# Review of a minibinder against an Enterococcus bS18 acetyltransferase

The starting design was a helical, 64-residue minibinder set against the Enterococcus [ribosomal protein bS18]-alanine N-acetyltransferase. All structures and binding effects here were computed, not measured.

Target: MINELNKQDAGWAEKLWQISERSYLHGSPWSLEQFRQDIVQENSHYLTFMRENHWLGFISYYQVLDELDISHIVIDKDSQQYGYGRQMLEEAINYWRKKEFVRLLLEVRESNQGARTLYEKLGFQCIHKRKKYYHHPQEDGWVMELIL

Starting design: MTEKEKKVFEQFKDEVDVEEFELLLAVALAANNEAEIESPFFQEFFTKEELKIMREARKAYLSL

In silico complex, binder last:
Amino acid sequence: MINELNKQDAGWAEKLWQISERSYLHGSPWSLEQFRQDIVQENSHYLTFMRENHWLGFISYYQVLDELDISHIVIDKDSQQYGYGRQMLEEAINYWRKKEFVRLLLEVRESNQGARTLYEKLGFQCIHKRKKYYHHPQEDGWVMELIL
Amino acid sequence: MTEKEKKVFEQFKDEVDVEEFELLLAVALAANNEAEIESPFFQEFFTKEELKIMREARKAYLSL
Repeated sequence: MINELNKQDAGWAEKLWQISERSYLHGSPWSLEQFRQDIVQENSHYLTFMRENHWLGFISYYQVLDELDISHIVIDKDSQQYGYGRQMLEEAINYWRKKEFVRLLLEVRESNQGARTLYEKLGFQCIHKRKKYYHHPQEDGWVMELIL
Repeated sequence: MTEKEKKVFEQFKDEVDVEEFELLLAVALAANNEAEIESPFFQEFFTKEELKIMREARKAYLSL
């Protein structure tokens, strides 16, 4: 079940950071302080993905008017290899359609052809390429769009 | 599907339907090498069984 995180509840920045920290080989791309700073921004939103009262992952995104820009998609390390990333994204897309948003954007590394292919099969299309968008290593990013 | 893809699909038709196989094979072939299937994207988005199918189908496809 996907739910919008209530940012007024205490401790979410640490909880988000802990999942992110344990789910990447070299730790979270954002520091705990970056999560704290992001969570207080008015246009920043989080969806939590739950199964049987177990927190499996989250999607972070920004809202600008009736459009959304996905920032992070994270599945907890112990919940990987169950297909939850696809399930979470599909449930989020359905949630956003019901909220009458009109388009969804995401960025993906040019080298991540698997993700690009999956997103294309879900109906995303590349609309722009951002030079040197990613770092460590540096590479271009694709901006992909789904019309909701 | 192409004839090459259909030939590979015959090995998996009892495990997965054609639409799911097309997705899994397309994503698996997009990987630059077999090791990329072990990367976080693949581990987060696919089941253990789907990952197994991806590895085997990619190998079978590239061997033709």

The binder's helix 2 laid Leu23, Val27 and Ala30 along the target helix spanning Gln113 to Lys121. From helix 4, Phe41 and Phe45 converged on target Leu118. Binder residues 43 to 48 followed the target's Gln80 to Gly85 segment through backbone hydrogen bonds, while binder Glu20 and Glu50 formed salt bridges with target Arg86.

Each round was compared with the template, meaning the best design up to that point.

## 1. Phe41Asn

Binder Phe41, which rested against target Gly114, Ala115 and Leu118, became asparagine. The predicted hold on the target was looser. Asn41 only grazed target Asn112 and Ala115, and a small polar amide probably could not replace the ring on this nonpolar patch.

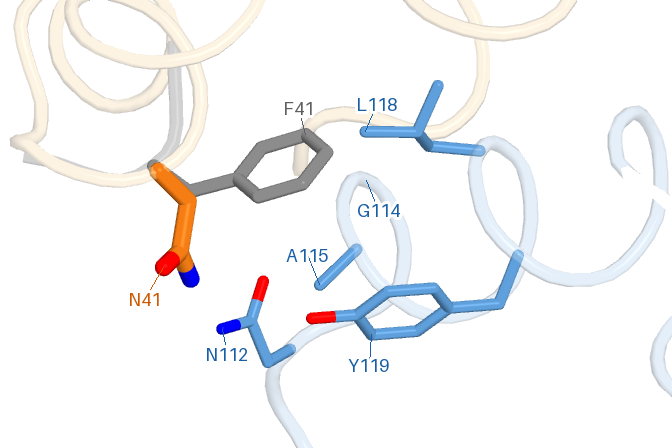
Phe41Asn near target Gly114, Ala115 and Leu118, with the old side chain gray, the new one orange and target residues blue. Each close-up shows one of several predicted models, with close polar atoms joined by dashes; the text follows the consensus of the predictions, so the two can differ.

## 2. Glu44Lys

Binder Glu44 lay against target Ile75 and Gln80 and hydrogen-bonded to the backbones of Ile75 and Gly85. The lysine variant's predicted binding was judged worse. Lys44 kept the Gly85 bond but traded the Ile75 bond for one to target Ile73's backbone, and left Gln80. The site may prefer an acceptor to a positively charged donor.

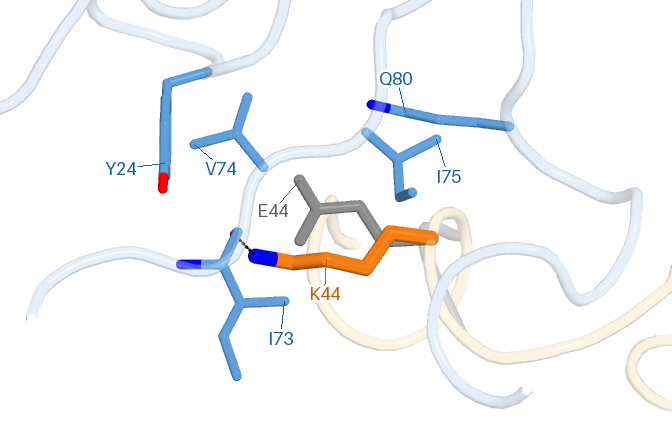
Glu44Lys beside target Ile73, Ile75 and Gln80.

## 3. Glu44His

Histidine replaced the same binder glutamate beside target Ile75 and Gln80. Modelled engagement was reduced. His44 added contacts with target Tyr24 and Val74 and a hydrogen bond to Gln80, and binder Pro40 reached Tyr24, but the Ile75 backbone bond disappeared. Broader contact apparently did not make up for the carboxylate.

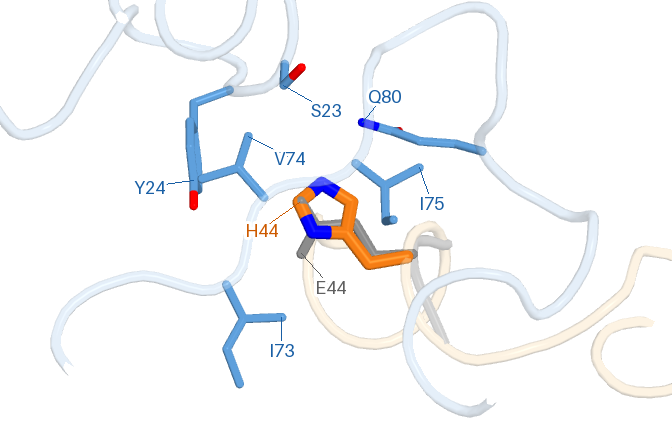
Glu44His among target Tyr24, Val74, Ile75 and Gln80.

## 4. Glu44Lys and Thr47Ile

Lysine at binder position 44, beside target Ile75, was paired with isoleucine in place of Thr47, a loop residue touching target Tyr82. This variant was predicted to bind far more weakly than the template. It could not be placed reliably on the target, so contacts offered no explanation. Since lysine alone had cost less, isoleucine probably added to the damage.

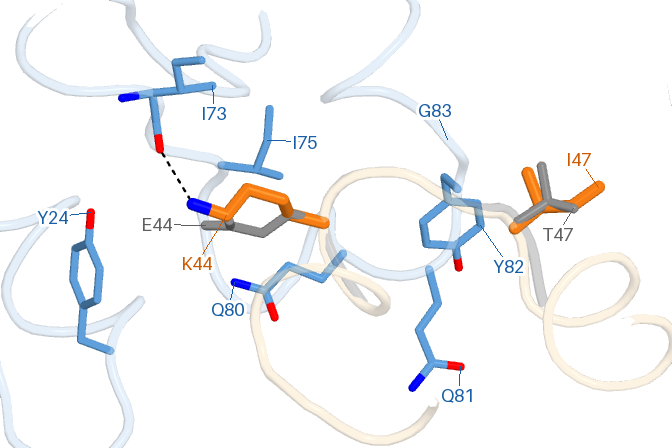
Glu44Lys and Thr47Ile with target Ile75, Gln80 and Tyr82.

## 5. Thr47Ser

Binder Thr47, against target Tyr82, was trimmed to serine. The sequence was predicted to bind far more tightly and became the template. Ser47 still touched Tyr82, and binder Leu23 gained target Arg86, while binder Gln43 left target Gln80 and Glu44 lost its Ile75 backbone bond. These shifts did not explain so large a gain. Possibly a small, unbranched side chain let the loop settle more easily.

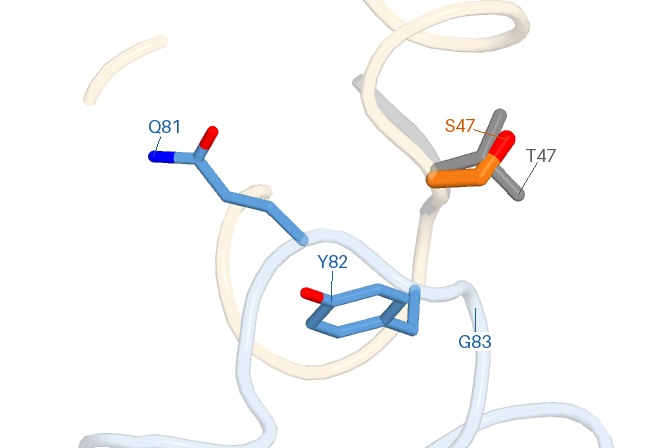
Thr47Ser beside target Gln81, Tyr82 and Gly83.

## 6. Glu20Ala and Phe45Tyr

Binder Glu20, salt-bridged to target Arg86, became alanine, and Phe45, nestled among target Ile73, Gly85, Arg86 and Leu118, became tyrosine. The predicted effect on binding was a reduction. Ala20 made no lasting contact and Tyr45 lost Ile73, although binder Phe46 gained Arg86. The missing charge, a hydroxyl in a largely nonpolar pocket, or both could have been responsible.

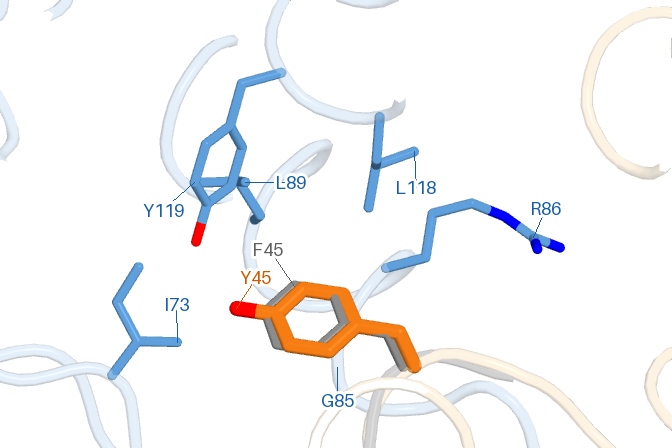
Phe45Tyr among target Ile73, Gly85, Arg86 and Leu118.

## 7. Glu36Leu and Phe41Ile

Binder Glu36, which brushed target Ser111, became leucine, and Phe41, over target Gly114, Ala115 and Leu118, became isoleucine. The predicted hold was about the same, and the template stayed. Leu36 had no persistent partner, while Ile41 kept Ala115 and Leu118 and exchanged Gly114 for Tyr119. Binder helix 2 lost some contacts as others appeared elsewhere. Unlike asparagine, isoleucine plausibly preserved the hydrophobic cover.

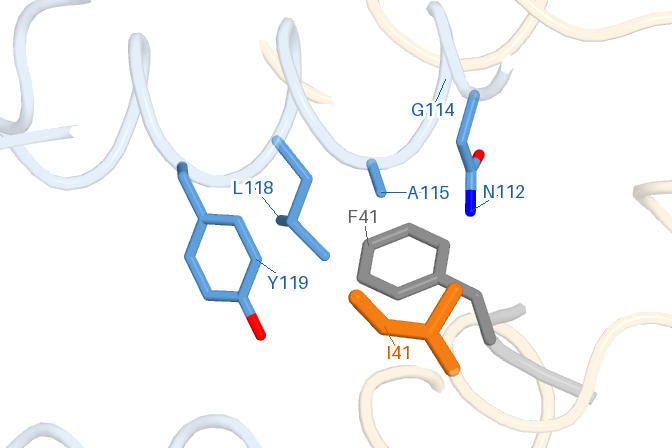
Phe41Ile near target Ala115, Leu118 and Tyr119.

## 8. Glu44His

Histidine was tried in the Ser47 template, where binder Glu44 touched target Ile75 and Gln80 and bonded to Gly85. Computed binding was judged worse. His44 kept those contacts and added target Val74. With no Ile75 backbone bond to lose this time, the result suggested that glutamate's charge or shape mattered in itself.

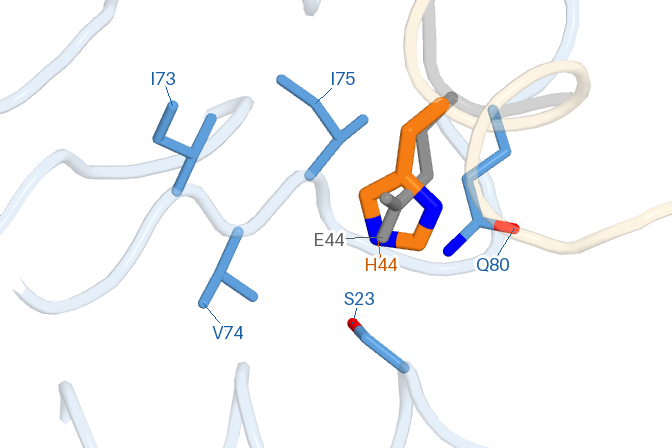
Glu44His beside target Val74, Ile75 and Gln80.

## 9. Glu20Tyr and Gln43Ser

Tyrosine replaced binder Glu20, a partner of target Arg86, and serine replaced Gln43, which held target Gln81 through both backbone and side chain. Predicted engagement was greatly reduced. Tyr20 met Arg86 with a hydrogen bond instead of a salt bridge, and binder Leu23 lost that arginine. Ser43 bonded to target Gln80 but kept only the backbone link to Gln81. Either loss may have contributed.

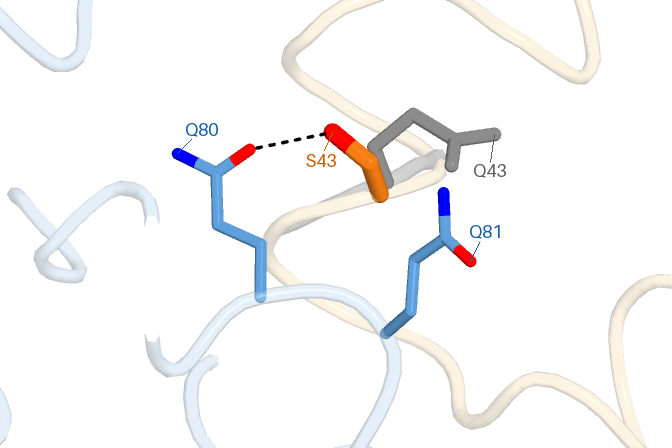
Gln43Ser beside target Gln80 and Gln81.

## 10. Pro40Glu and Leu51Gln

Binder Pro40, in helix 4 with no stable target contact, became glutamate, and Leu51, skimming target Gln81, became glutamine. The variant was predicted to bind more tightly and became the template.

Glu40 leaned on target Tyr24 and hydrogen-bonded to the Leu25 backbone, while Gln51 remained marginal. Binder Glu44 also bonded to Tyr24 and regained the Ile75 backbone, though it left Gln80. Binder Phe42 lost target Gly114, and Gln43 lost its side-chain bond to Gln81. The new grip on the Tyr24 loop was a plausible cause, but neither change was tested alone.

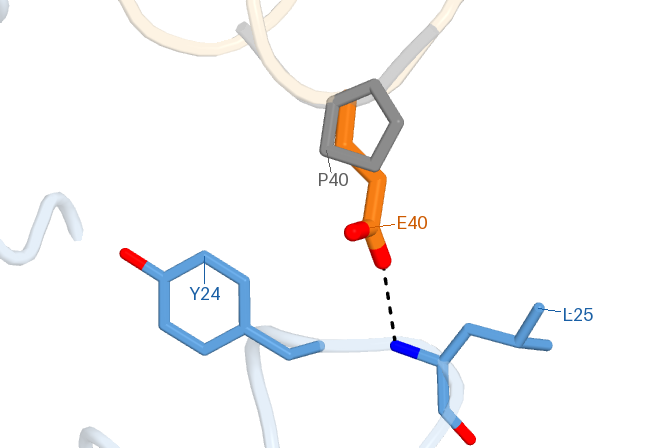
Pro40Glu beside target Tyr24 and Leu25.

## 11. Glu44Gln and Gln51Ile

Binder Glu44, now bonded to target Tyr24, Ile75 and Gly85, became glutamine, and Gln51, at the edge of target Gln81, became isoleucine. This sequence bound more loosely in the prediction. Gln44 kept both backbone bonds but left Tyr24 for Gln80, and Ile51 made no lasting contact. A neutral amide may have been a poorer partner for the tyrosine hydroxyl.

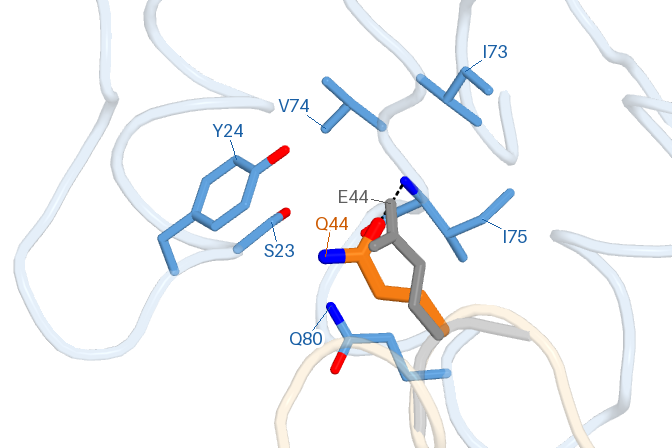
Glu44Gln among target Tyr24, Ile75 and Gln80.

## 12. Glu44Asp

Binder Glu44, spanning target Tyr24 and Ile75, was shortened to aspartate. The expected effect on binding was a reduction. Asp44 bonded to target Gln80 but lost Tyr24 and the Ile75 backbone bond, and binder Glu40 also slipped off Tyr24. Charge without glutamate's reach seemed insufficient.

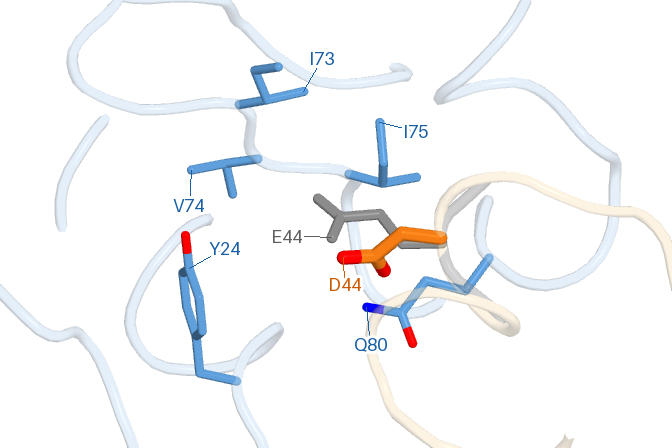
Glu44Asp among target Tyr24, Ile75 and Gln80.

## 13. Glu20Asp and Glu22Asp

Aspartate replaced both binder Glu20, paired with target Arg86, and Glu22, which grazed target Lys121. The modelled hold was neither appreciably tighter nor looser, so the template stayed. Asp20 kept its salt bridge and Asp22 formed one with Lys121, while binder Phe45 lost Arg86. The extra ion pair may have added little because water competes for surface charges.

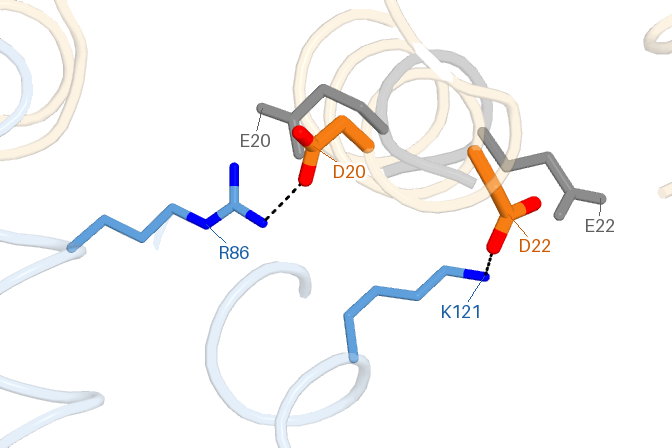
Glu20Asp and Glu22Asp with target Arg86 and Lys121.

## 14. Glu20Asp and Asn32Lys

Aspartate at binder position 20, facing target Arg86, was combined with lysine in place of Asn32, a loop residue brushing target Gln113. Predicted binding was judged about equivalent, and neither change was kept. The salt bridge survived, binder Phe45 again lost Arg86, and Lys32 found no regular partner. Asn32 had apparently contributed little.

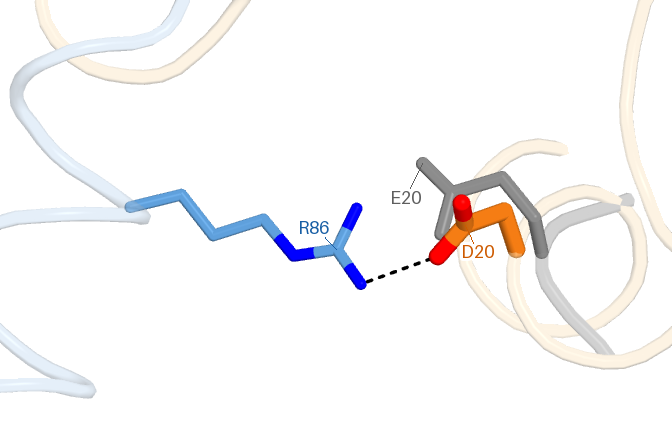
Glu20Asp beside target Arg86.

## 15. Glu20Asp and Glu44Gln

Binder Glu20, opposite target Arg86, became aspartate, and Glu44, between target Tyr24 and Ile75, became glutamine. Computed engagement was reduced. Asp20 only grazed Arg86, and Gln44 again gave up Tyr24. Glutamine, common to this round and round 11, was the likelier cause.

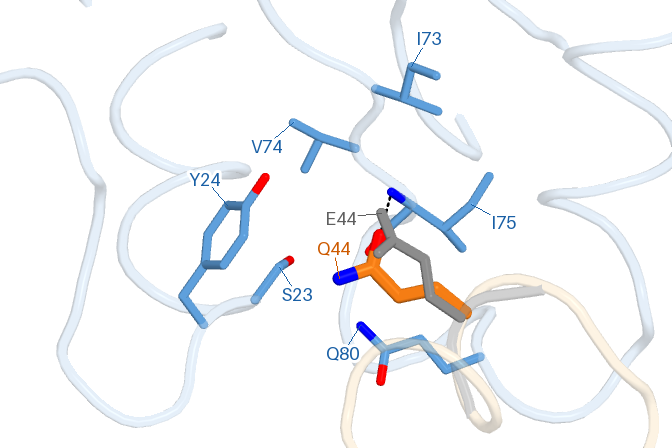
Glu44Gln with target Tyr24, Ile75 and Gln80.

## 16. Phe41Trp and Ser47Glu

Binder Phe41, on target Gly114, Ala115 and Leu118, became tryptophan, and Ser47, against target Tyr82, became glutamate. The variant was predicted to bind far more weakly. Yet Trp41 added target Asn112 and a hydrogen bond to Tyr119, and Glu47 still touched Tyr82, so contacts did not explain the drop. Extra bulk at either position, or charge in the loop, might have strained the fit.

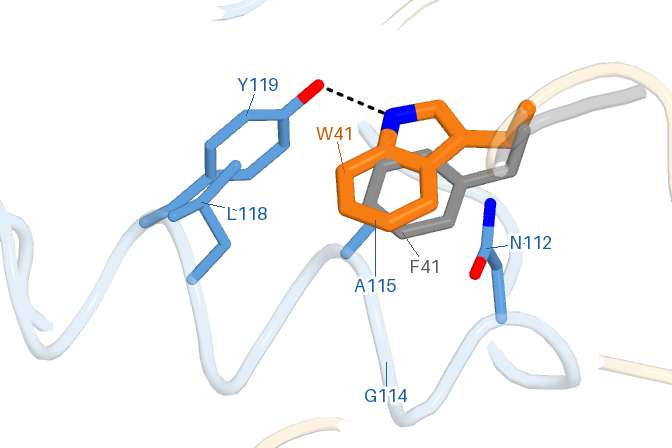
Phe41Trp among target Asn112, Gly114, Ala115, Leu118 and Tyr119.

## 17. Glu20Asp

Binder Glu20, salt-bridged to target Arg86, became aspartate with no accompanying change. Predicted tightness was essentially unchanged, and the template stayed. The bridge persisted, suggesting that either acid could reach the long, flexible arginine and further implicating Gln44 in round 15.

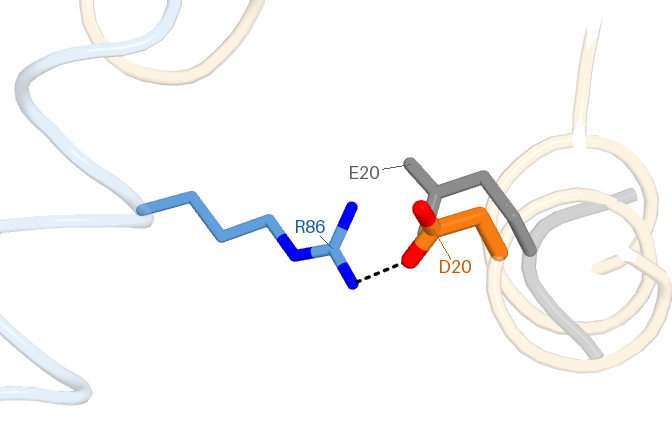
Glu20Asp facing target Arg86.

## 18. Glu19Lys and Phe42Tyr

Binder Glu19 in helix 2 became lysine, and Phe42 in helix 4 became tyrosine; neither had been in regular contact with the target. The predicted effect was an improvement, and both changes were kept. Lys19 stayed clear of the target and Tyr42 merely brushed target Gly114, which left the gain unexplained and attributable to neither alone.

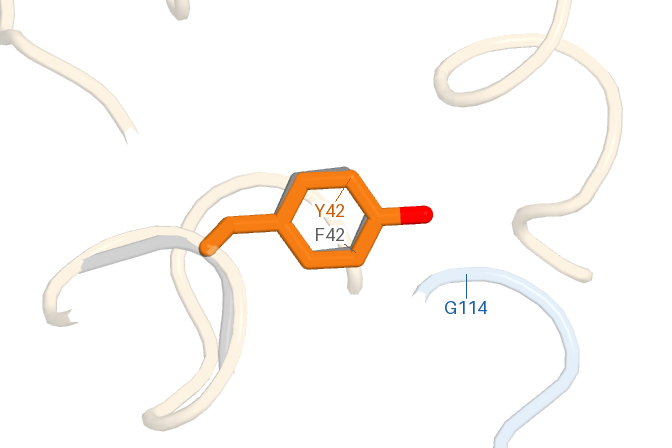
Phe42Tyr near target Gly114.

## The final design

The best design came from round 18 and carried Glu19Lys, Pro40Glu, Phe42Tyr, Thr47Ser and Leu51Gln. It was predicted to bind far better than the start, with a confidently modelled interface.

Final design: MTEKEKKVFEQFKDEVDVKEFELLLAVALAANNEAEIESEFYQEFFSKEEQKIMREARKAYLSL

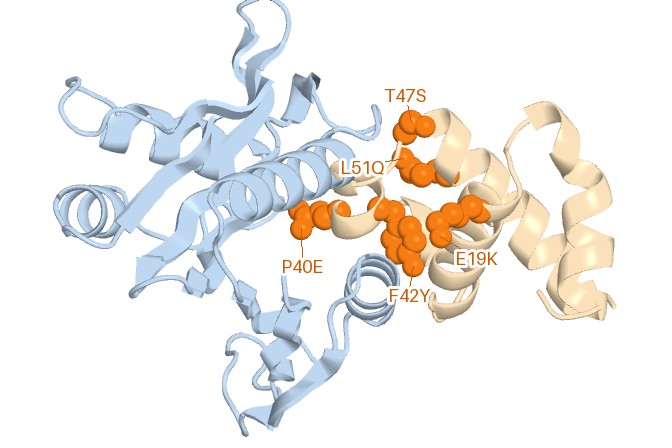
The final complex, with the target pale blue, the binder pale orange and side chains that differ from the start as orange spheres.

## What the target wants

The predictions favored a hydrophobic core around target Leu118, supplied by binder Phe41 and Phe45 and flanked by Leu23 and Val27, which were never varied. Position 41 appeared to need a medium-to-large nonpolar side chain: isoleucine was tolerated in a paired change, while asparagine fared worse.

They favored glutamate specifically at binder position 44, reaching target Tyr24 and the Ile75 backbone, and serine at 47 against target Tyr82. Either acid served at binder position 20, which joined Glu50 at target Arg86. Binder Glu40 beside the target's Tyr24 loop and Gln43 along Gln81 also belonged to the preferred interface, though their contributions were not isolated.

The predictions argued against lysine, histidine, glutamine or aspartate at binder position 44. With less certainty, because the changes came in pairs, they also disfavored losing the acid at 20, tryptophan at 41, serine at 43, tyrosine at 45, and isoleucine or glutamate at 47. Extra contacts alone did not reliably improve predicted binding.